# A minibinder against PdxT: review of the interface

The site on pyridoxal 5'-phosphate synthase subunit PdxT, from a Peregrinibacteria bacterium, poses a problem of mixed chemistry. Leucine and valine side chains lie among lysine, arginine and glutamate, next to a loop with exposed backbone. A binder has to cover the nonpolar surface while leaving the polar groups with partners or with water.

The target, possibly one domain of the protein: MSFRSPTTDNRSPCIGILALQGNVAEHRKALEDLHMTVREVRTPKDIEGVFALVIPGGESTVMMKLMQESGLDEAIVRRVPEGLPVLATCAGAIILSDTHLKLMDISVDRNAYGSQVDSFEAVLSVEGKDMKVTFIRAPKITRTGYGVEVLARHDGNPVIVRQNSVIATTCHPEMRGETLLHAMLLENLNT

The starting 63-residue minibinder: MKFDEIYEKIFLEFLEEDDFDSAYYAFKWLLDENGLDYEDLGVDFDKLTKEEKIELYKKVFKV

In silico complex, binder last:
């Protein structure tokens, strides 16, 4: 049961997707392809009872302001140290970083390519498996702390990292129909 | 507070703070949620004054 936890009431675990900005549908599809029930999270009440959280991309300043106004920042900062597994993509990696929520020991440069970076596609090797990704004005991870594992690099830069039950990527596998990182997220549901 | 009300609040706060880049993205989300985008409005948001940005919001979302 590497990506599913049985429950005593015969319901699948509920996985939250932070639905403040884009890419919710793509993450939902990835999780539903893995047979998970999905809840869109917009307020602290919505995070109650979720077994893991996905933080999609967007614009990090807007995302942080929305989280602060709704109280989601405090709810997430409380739940993640308690063991809530997280998968964050693109701007979601900035949210986890040492300049924002401080939930992963990484530094992230949101302006690494300036204002006019074209999107591009790549194939990454993650734990011996190929994964198709799209980079769209992607931030750069410029520093990883002692407890951070680098799962993939592109052109020498870390692009997928893990610390405890938290996984961050600067790219978008969900836009390519990939489920590998979502499956790895679900492996952290230790029930 | 309802989700749409939070977005309106932060959009207006970004404008008041002269954070026009963040205001752009907050308004973009409001447009997307209503099936619109900036092309549908026929405006260059960056060329509008703060007052014109507020009036654009009112025109699109208020009666």

Every structure and binding outcome here is a prediction, with no measured affinity behind it. Each mutant is made from and compared with the parent, the best design up to that point.

## The Glu69 edge and the Leu20 loop

The first mutant combines K9H and A26P. The binder's Lys9, on helix 1, lies against the target's Glu69 and forms a salt bridge with it, while Ala26, on helix 2, only grazes the target's Val62. By the model, this mutant is less likely to bind, and it cannot be placed with confidence. Histidine is shorter and mostly uncharged, and proline disrupts helices, so either could be responsible.

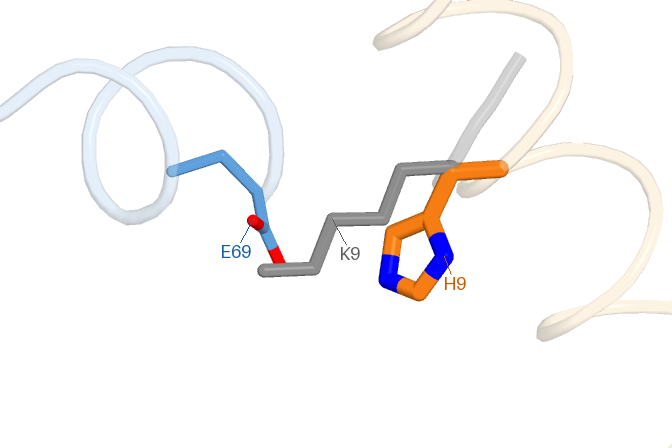
K9H near the target's Glu69, with the old side chain gray, the new one orange and target residues blue. The close-ups each come from a single predicted structure, whose polar contacts are dashed; only those that persist from model to model count as bonds in the text.

F3M replaces a binder phenylalanine that rests on the target's Leu20 and Arg42. The change is computed to be about neutral, and the parent stays. Methionine may offer comparable nonpolar cover, though the pose is too uncertain to show it.

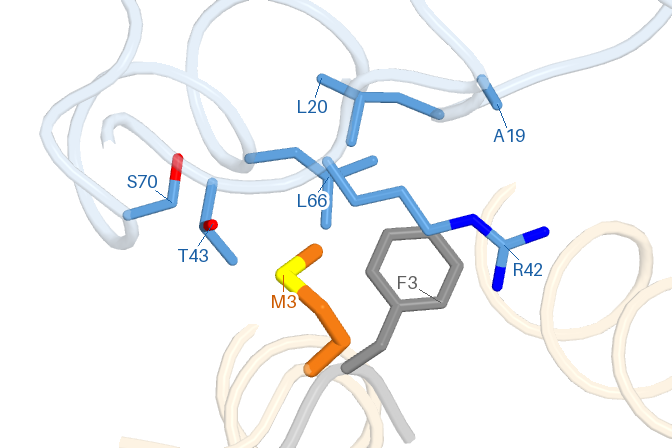
F3M among target residues including Leu20, Arg42 and Thr43.

F3V shortens the same side chain and comes with W29F. The binder's Trp29 lies on the target's Gln21 and hydrogen-bonds to its Leu20 backbone. Predicted binding hardly moves, and neither change is kept. Phenylalanine lacks tryptophan's ring NH, so that bond may matter little in this parent, but no dependable pose backs the inference.

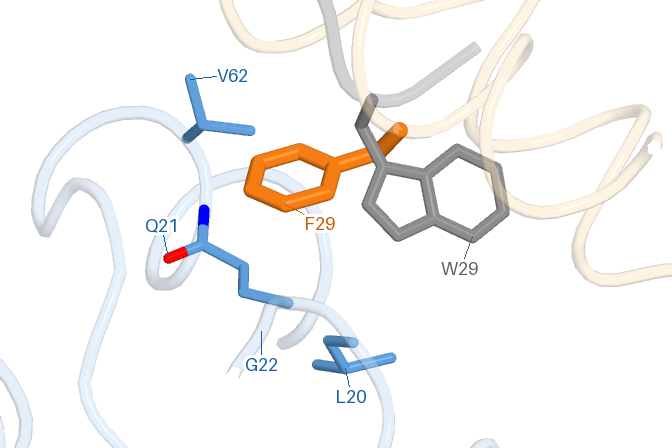
W29F beside the target's Leu20, Gln21, Gly22 and Val62.

## The nonpolar patch and its flanks

I10Q puts an amide in place of the binder's Ile10, which sits against the target's Lys65 and Leu66. The change is computed to be unfavorable, and the complex is poorly defined. Leucine and the hydrocarbon stem of lysine probably give a polar group little in return for the water it loses.

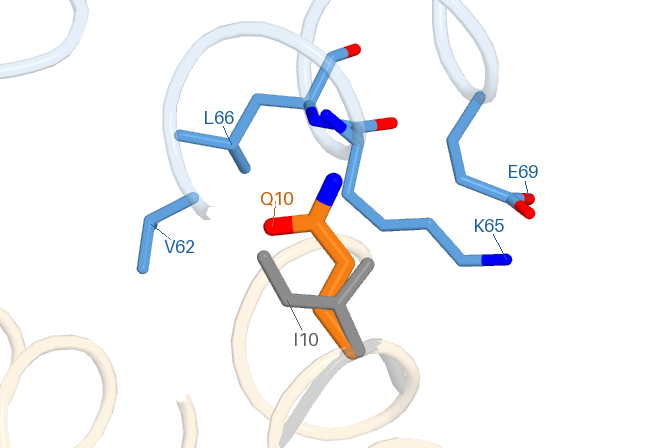
I10Q laid onto the parent's pose, near the target's Lys65, Leu66 and Glu69.

F3E and Y25R introduce charges where the binder's Phe3 meets the target's Leu20 and Arg42, and where its Tyr25 leans on the target's Glu59. The mutant is about as likely to bind as the parent, by the model, and is not carried forward. Each new charge could complement a target neighbor, but without a reliable pose neither salt bridge can be assumed.

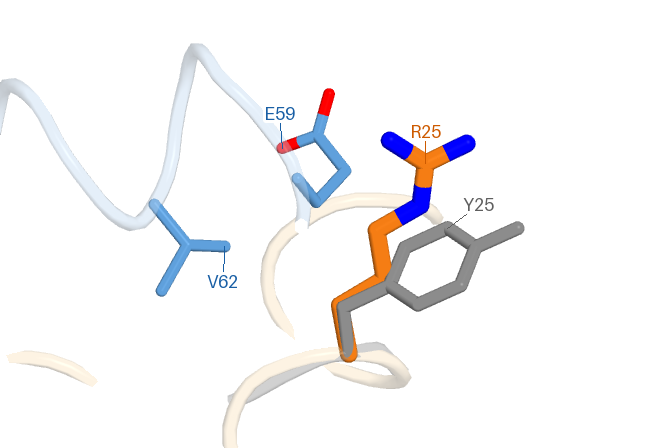
Y25R laid onto the parent's pose, beside the target's Glu59 and Val62.

Y7F and F14S both alter helix 1. The binder's Tyr7 covers the target's Leu66 and hydrogen-bonds to its Leu20 backbone, and Phe14 spans the target's Thr61, Val62 and Lys65. The model rates the mutant less likely to bind and finds no clear placement. The lost hydroxyl at position 7 and the lost ring at position 14 are both plausible causes.

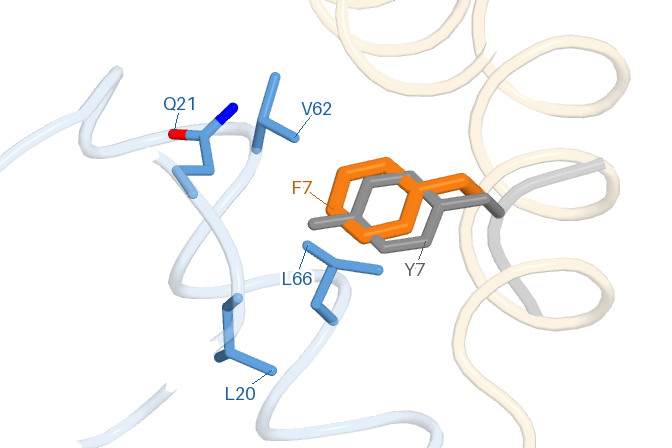
Y7F laid onto the parent's pose, near the target's Leu20, Gln21 and Leu66.

F14H with A26S alters two binder residues near the target's Val62, one well packed against it and one just brushing it. Together they are computed to be unfavorable, leaving the pose unresolved. Both add polarity beside a nonpolar side chain, which may be the cost, although their shares cannot be separated.

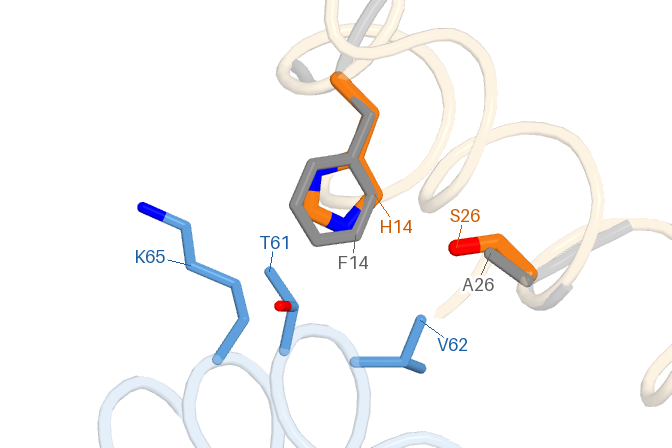
F14H and A26S laid onto the parent's pose, by the target's Thr61, Val62 and Lys65.

F3E returns with Y7K, replacing both binder rings that contact the target's Leu20. Binding becomes less likely, by the model, and no trustworthy pose emerges. Since F3E appeared in a neutral pair, suspicion falls on a lysine charge beside the target's Leu66, though Y7K is not tested alone.

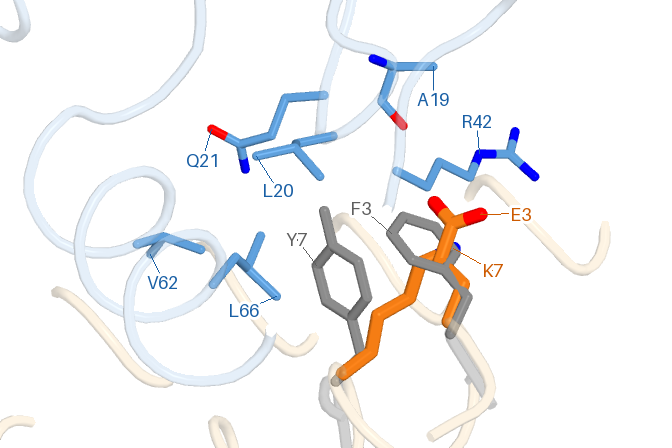
Y7K and F3E laid onto the parent's pose, near the target's Leu20, Arg42 and Leu66.

I10F enlarges the binder side chain that meets the target's Lys65 and Leu66. The model finds this unfavorable and cannot settle the complex. Taken with I10Q, this suggests that nonpolar character is not enough here, and that a ring may be too bulky.

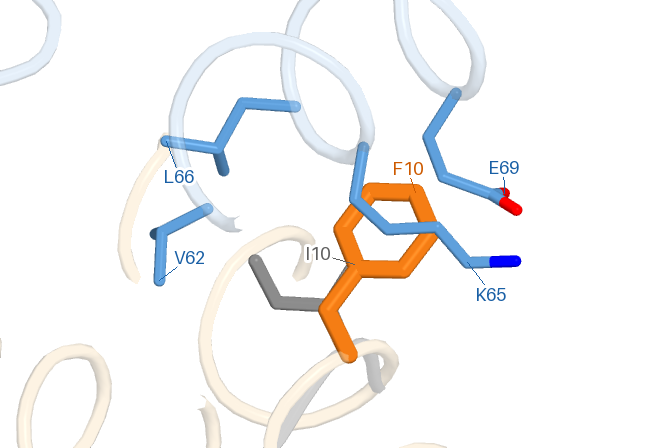
I10F laid onto the parent's pose, facing the target's Val62, Lys65 and Leu66.

## Opposite the target's Glu69

K9Q removes the charge from the binder lysine that pairs with the target's Glu69. The mutant is less likely to bind, by the model, and its placement is doubtful. Glutamine can hydrogen-bond but cannot form a salt bridge, which may explain the loss.

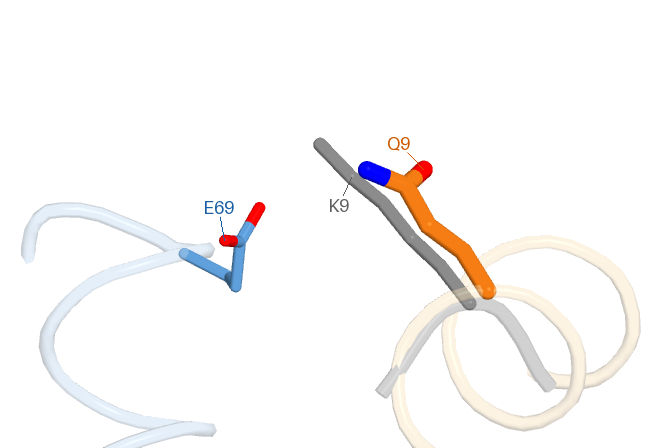
K9Q laid onto the parent's pose, opposite the target's Glu69.

K9R keeps that charge and is paired with S22T, at a binder serine in faint contact with the target's Glu59, Thr61 and Val62. The pair is computed to be unfavorable, again without a firm pose. Arginine's broad tip may fit less well than lysine's, or threonine's extra methyl may interfere.

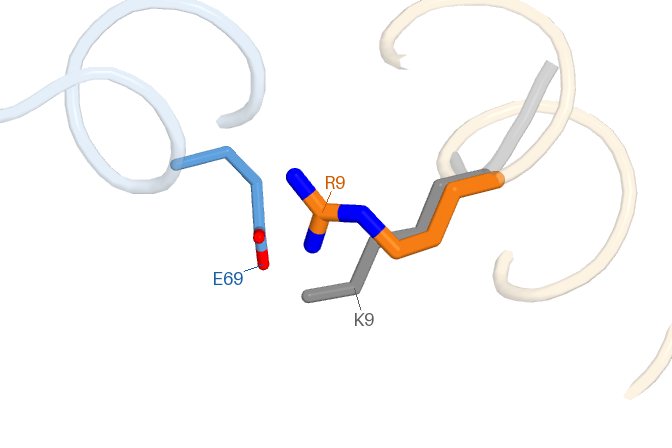
K9R laid onto the parent's pose, opposite the target's Glu69.

## The binder's helix 3

K53Y replaces a binder lysine that has no lasting contact with the target. This mutant is more likely to bind, by the model, and becomes the parent. Tyr53 also stays off the target, while the binder's Ile10 now reaches the target's Glu69 as well. The contacts do not explain the gain, which may come indirectly through the binder's fold.

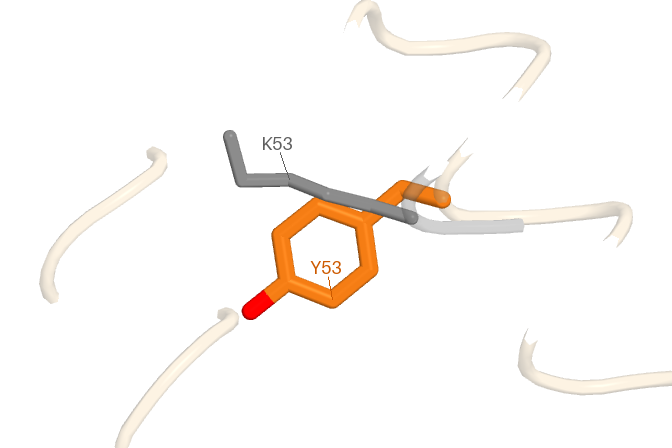
K53Y, with no target residue close enough to be drawn.

## Facing the target's Lys65 and Leu66

In the new parent, F14W enlarges the binder ring lying across the target's Thr61, Val62 and Lys65. The change is computed to be strongly unfavorable, and no convincing pose is found. The fused rings of tryptophan probably need more room than this spot offers.

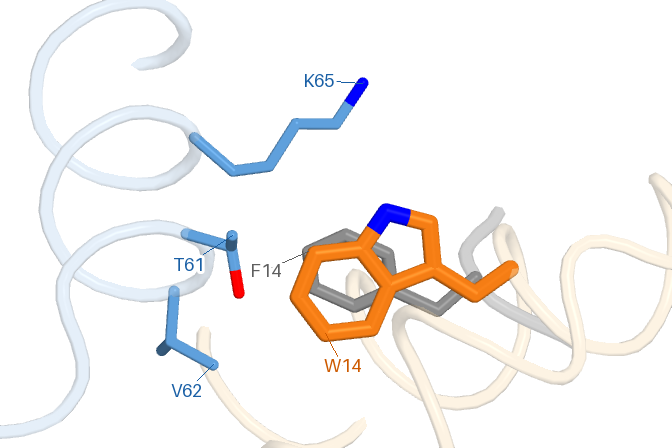
F14W beside the target's Thr61, Val62 and Lys65.

I10V trims one carbon from the binder residue touching the target's Lys65, Leu66 and Glu69. By the model, the mutant is far more likely to bind, and it takes over as the parent. Val10 keeps the same neighbors. The binder's Trp29 gains contact with the target's Ala19 and a hydrogen bond to its Gly22 backbone, while the binder's Tyr7 loses its bond to the target's Leu20 backbone. A smaller nonpolar side chain may let the helices seat better, consistent with the results for glutamine and phenylalanine.

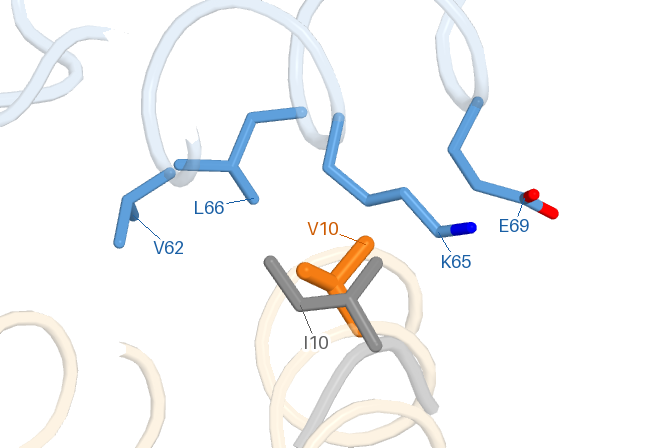
I10V facing the target's Val62, Lys65, Leu66 and Glu69.

E13Y replaces a binder glutamate that forms a salt bridge with the target's Lys65 but also sits near the like charge of its Glu69. Binding is far less likely, by the model. Tyr13 lies against that lysine, and the binder's Tyr7 shifts its hydrogen bond from the target's Gln21 back to the Leu20 backbone. The binder's Ile6 and Trp29 lose the target's Glu69 and Ala19, respectively. These scattered shifts suggest that the bulky ring unseats the binder, beyond any cost of losing the salt bridge.

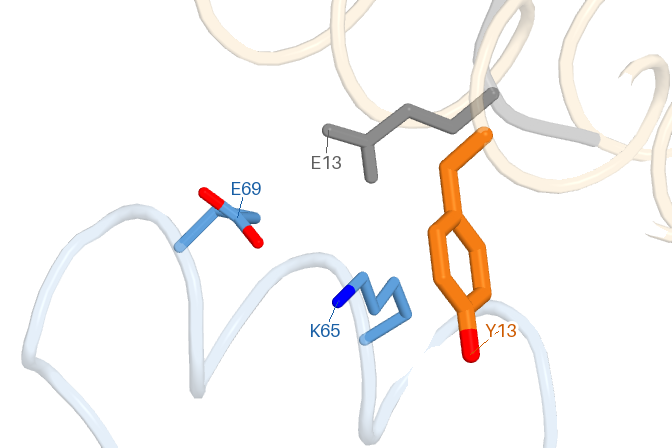
E13Y near the target's Lys65 and Glu69.

Y7A removes the binder ring that covers the target's Leu66 and, in this parent, hydrogen-bonds to its Gln21. The change is computed to be unfavorable. Ala7 scarcely reaches the leucine, and the binder's Phe3 picks up contacts with the target's Leu66 and Thr43. The binder's Trp29 trades the target's Ala19 contact and Gly22 bond for a bond to the Leu20 backbone. The neighbors seem to adjust around the gap without replacing what tyrosine supplied.

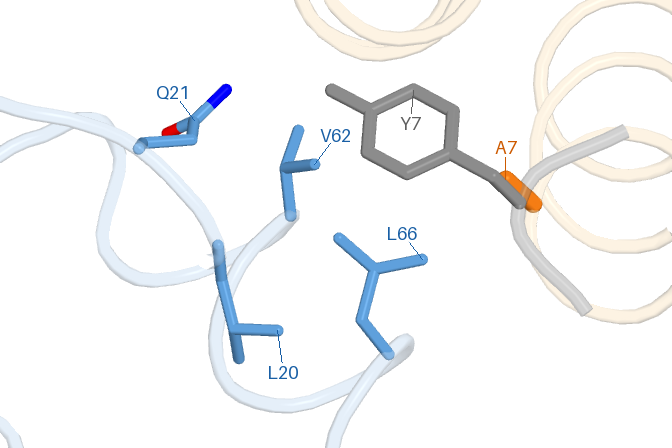
Y7A near the target's Leu20, Gln21, Val62 and Leu66.

F14Y adds a hydroxyl to the binder ring resting on the target's Thr61, Val62 and Lys65. The model makes this mutant much less likely to bind and cannot position it reliably. As with tryptophan, extra size may be the problem, perhaps worsened by burying a polar group.

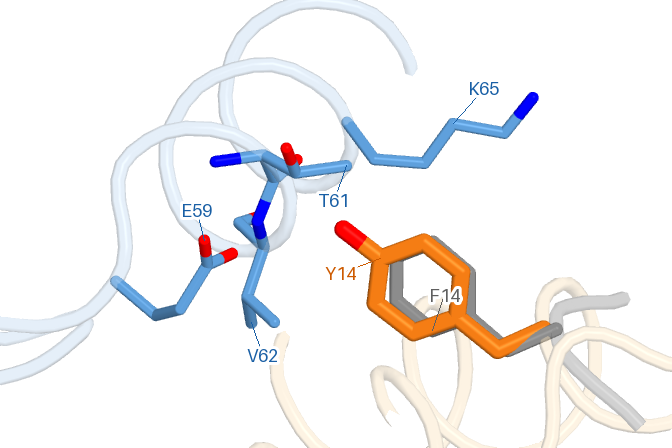
F14Y laid onto the parent's pose, by the target's Glu59, Thr61, Val62 and Lys65.

E13S and F14L shrink two adjacent binder residues, the glutamate paired with the target's Lys65 and the ring over its Thr61, Val62 and Lys65. The pair is computed to be favorable, and both changes are kept. Ser13 only skims that lysine, Leu14 rests on it, and the binder's Ser22 gains a hydrogen bond to the target's Glu59. Relief of repulsion from the target's Glu69 or a less crowded fit could be responsible, so neither change earns the credit alone.

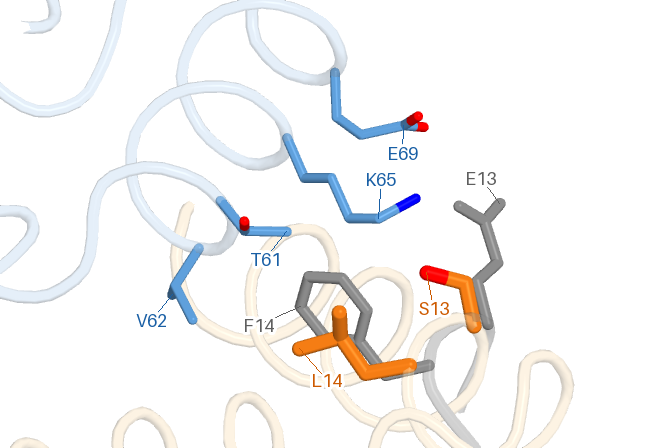
F14L and E13S near the target's Thr61, Val62, Lys65 and Glu69.

## The complex as a whole

The best design overall carries I10V, E13S, F14L and K53Y. By the model, it is far more likely to bind than the starting design, and its interface is predicted with confidence.

Its sequence: MKFDEIYEKVFLSLLEEDDFDSAYYAFKWLLDENGLDYEDLGVDFDKLTKEEYIELYKKVFKV

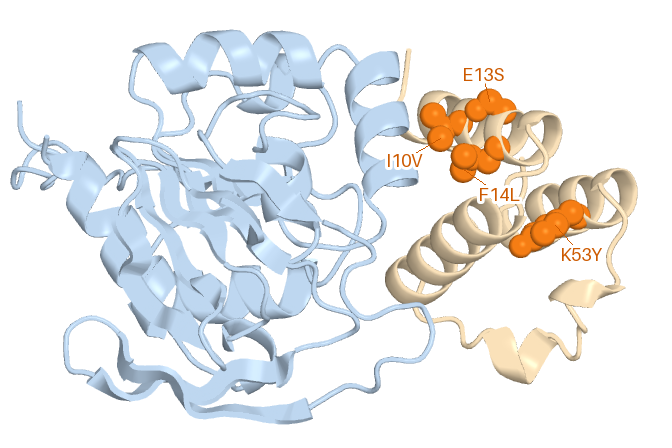
The final complex, with the target pale blue, the binder pale orange and side chains that differ from the start as orange spheres.

## What this target wants

The predictions favor compact nonpolar side chains facing the target's Lys65 and Leu66. Valine at binder position 10 has the clearest support. Leucine at 14 is favored together with serine at 13, and the binder's Glu17 supplies a salt bridge to that lysine in the final model.

They also favor keeping the binder's Tyr7, which covers the target's Leu66 and bonds to its Gln21, and the binder's Lys9 opposite the target's Glu69, where the binder's Ile6 also packs.

On helix 2, the binder's Trp29 lies along the target's loop from Ala19 to Gly22, Ser22 and Tyr25 meet the target's Glu59, and Ala26 meets its Val62. Binder Glu33 pairs with the target's Arg42, close to the like charge of its Glu40. None of these helix 2 positions is tested alone. Binder position 3 looks tolerant, at least in the starting design, and Tyr53 is favored for reasons the interface does not reveal.

The predictions argue against glutamine or phenylalanine at binder position 10, tyrosine at 13, and tryptophan or tyrosine at 14, as well as against stripping the ring from position 7 or the charge from position 9.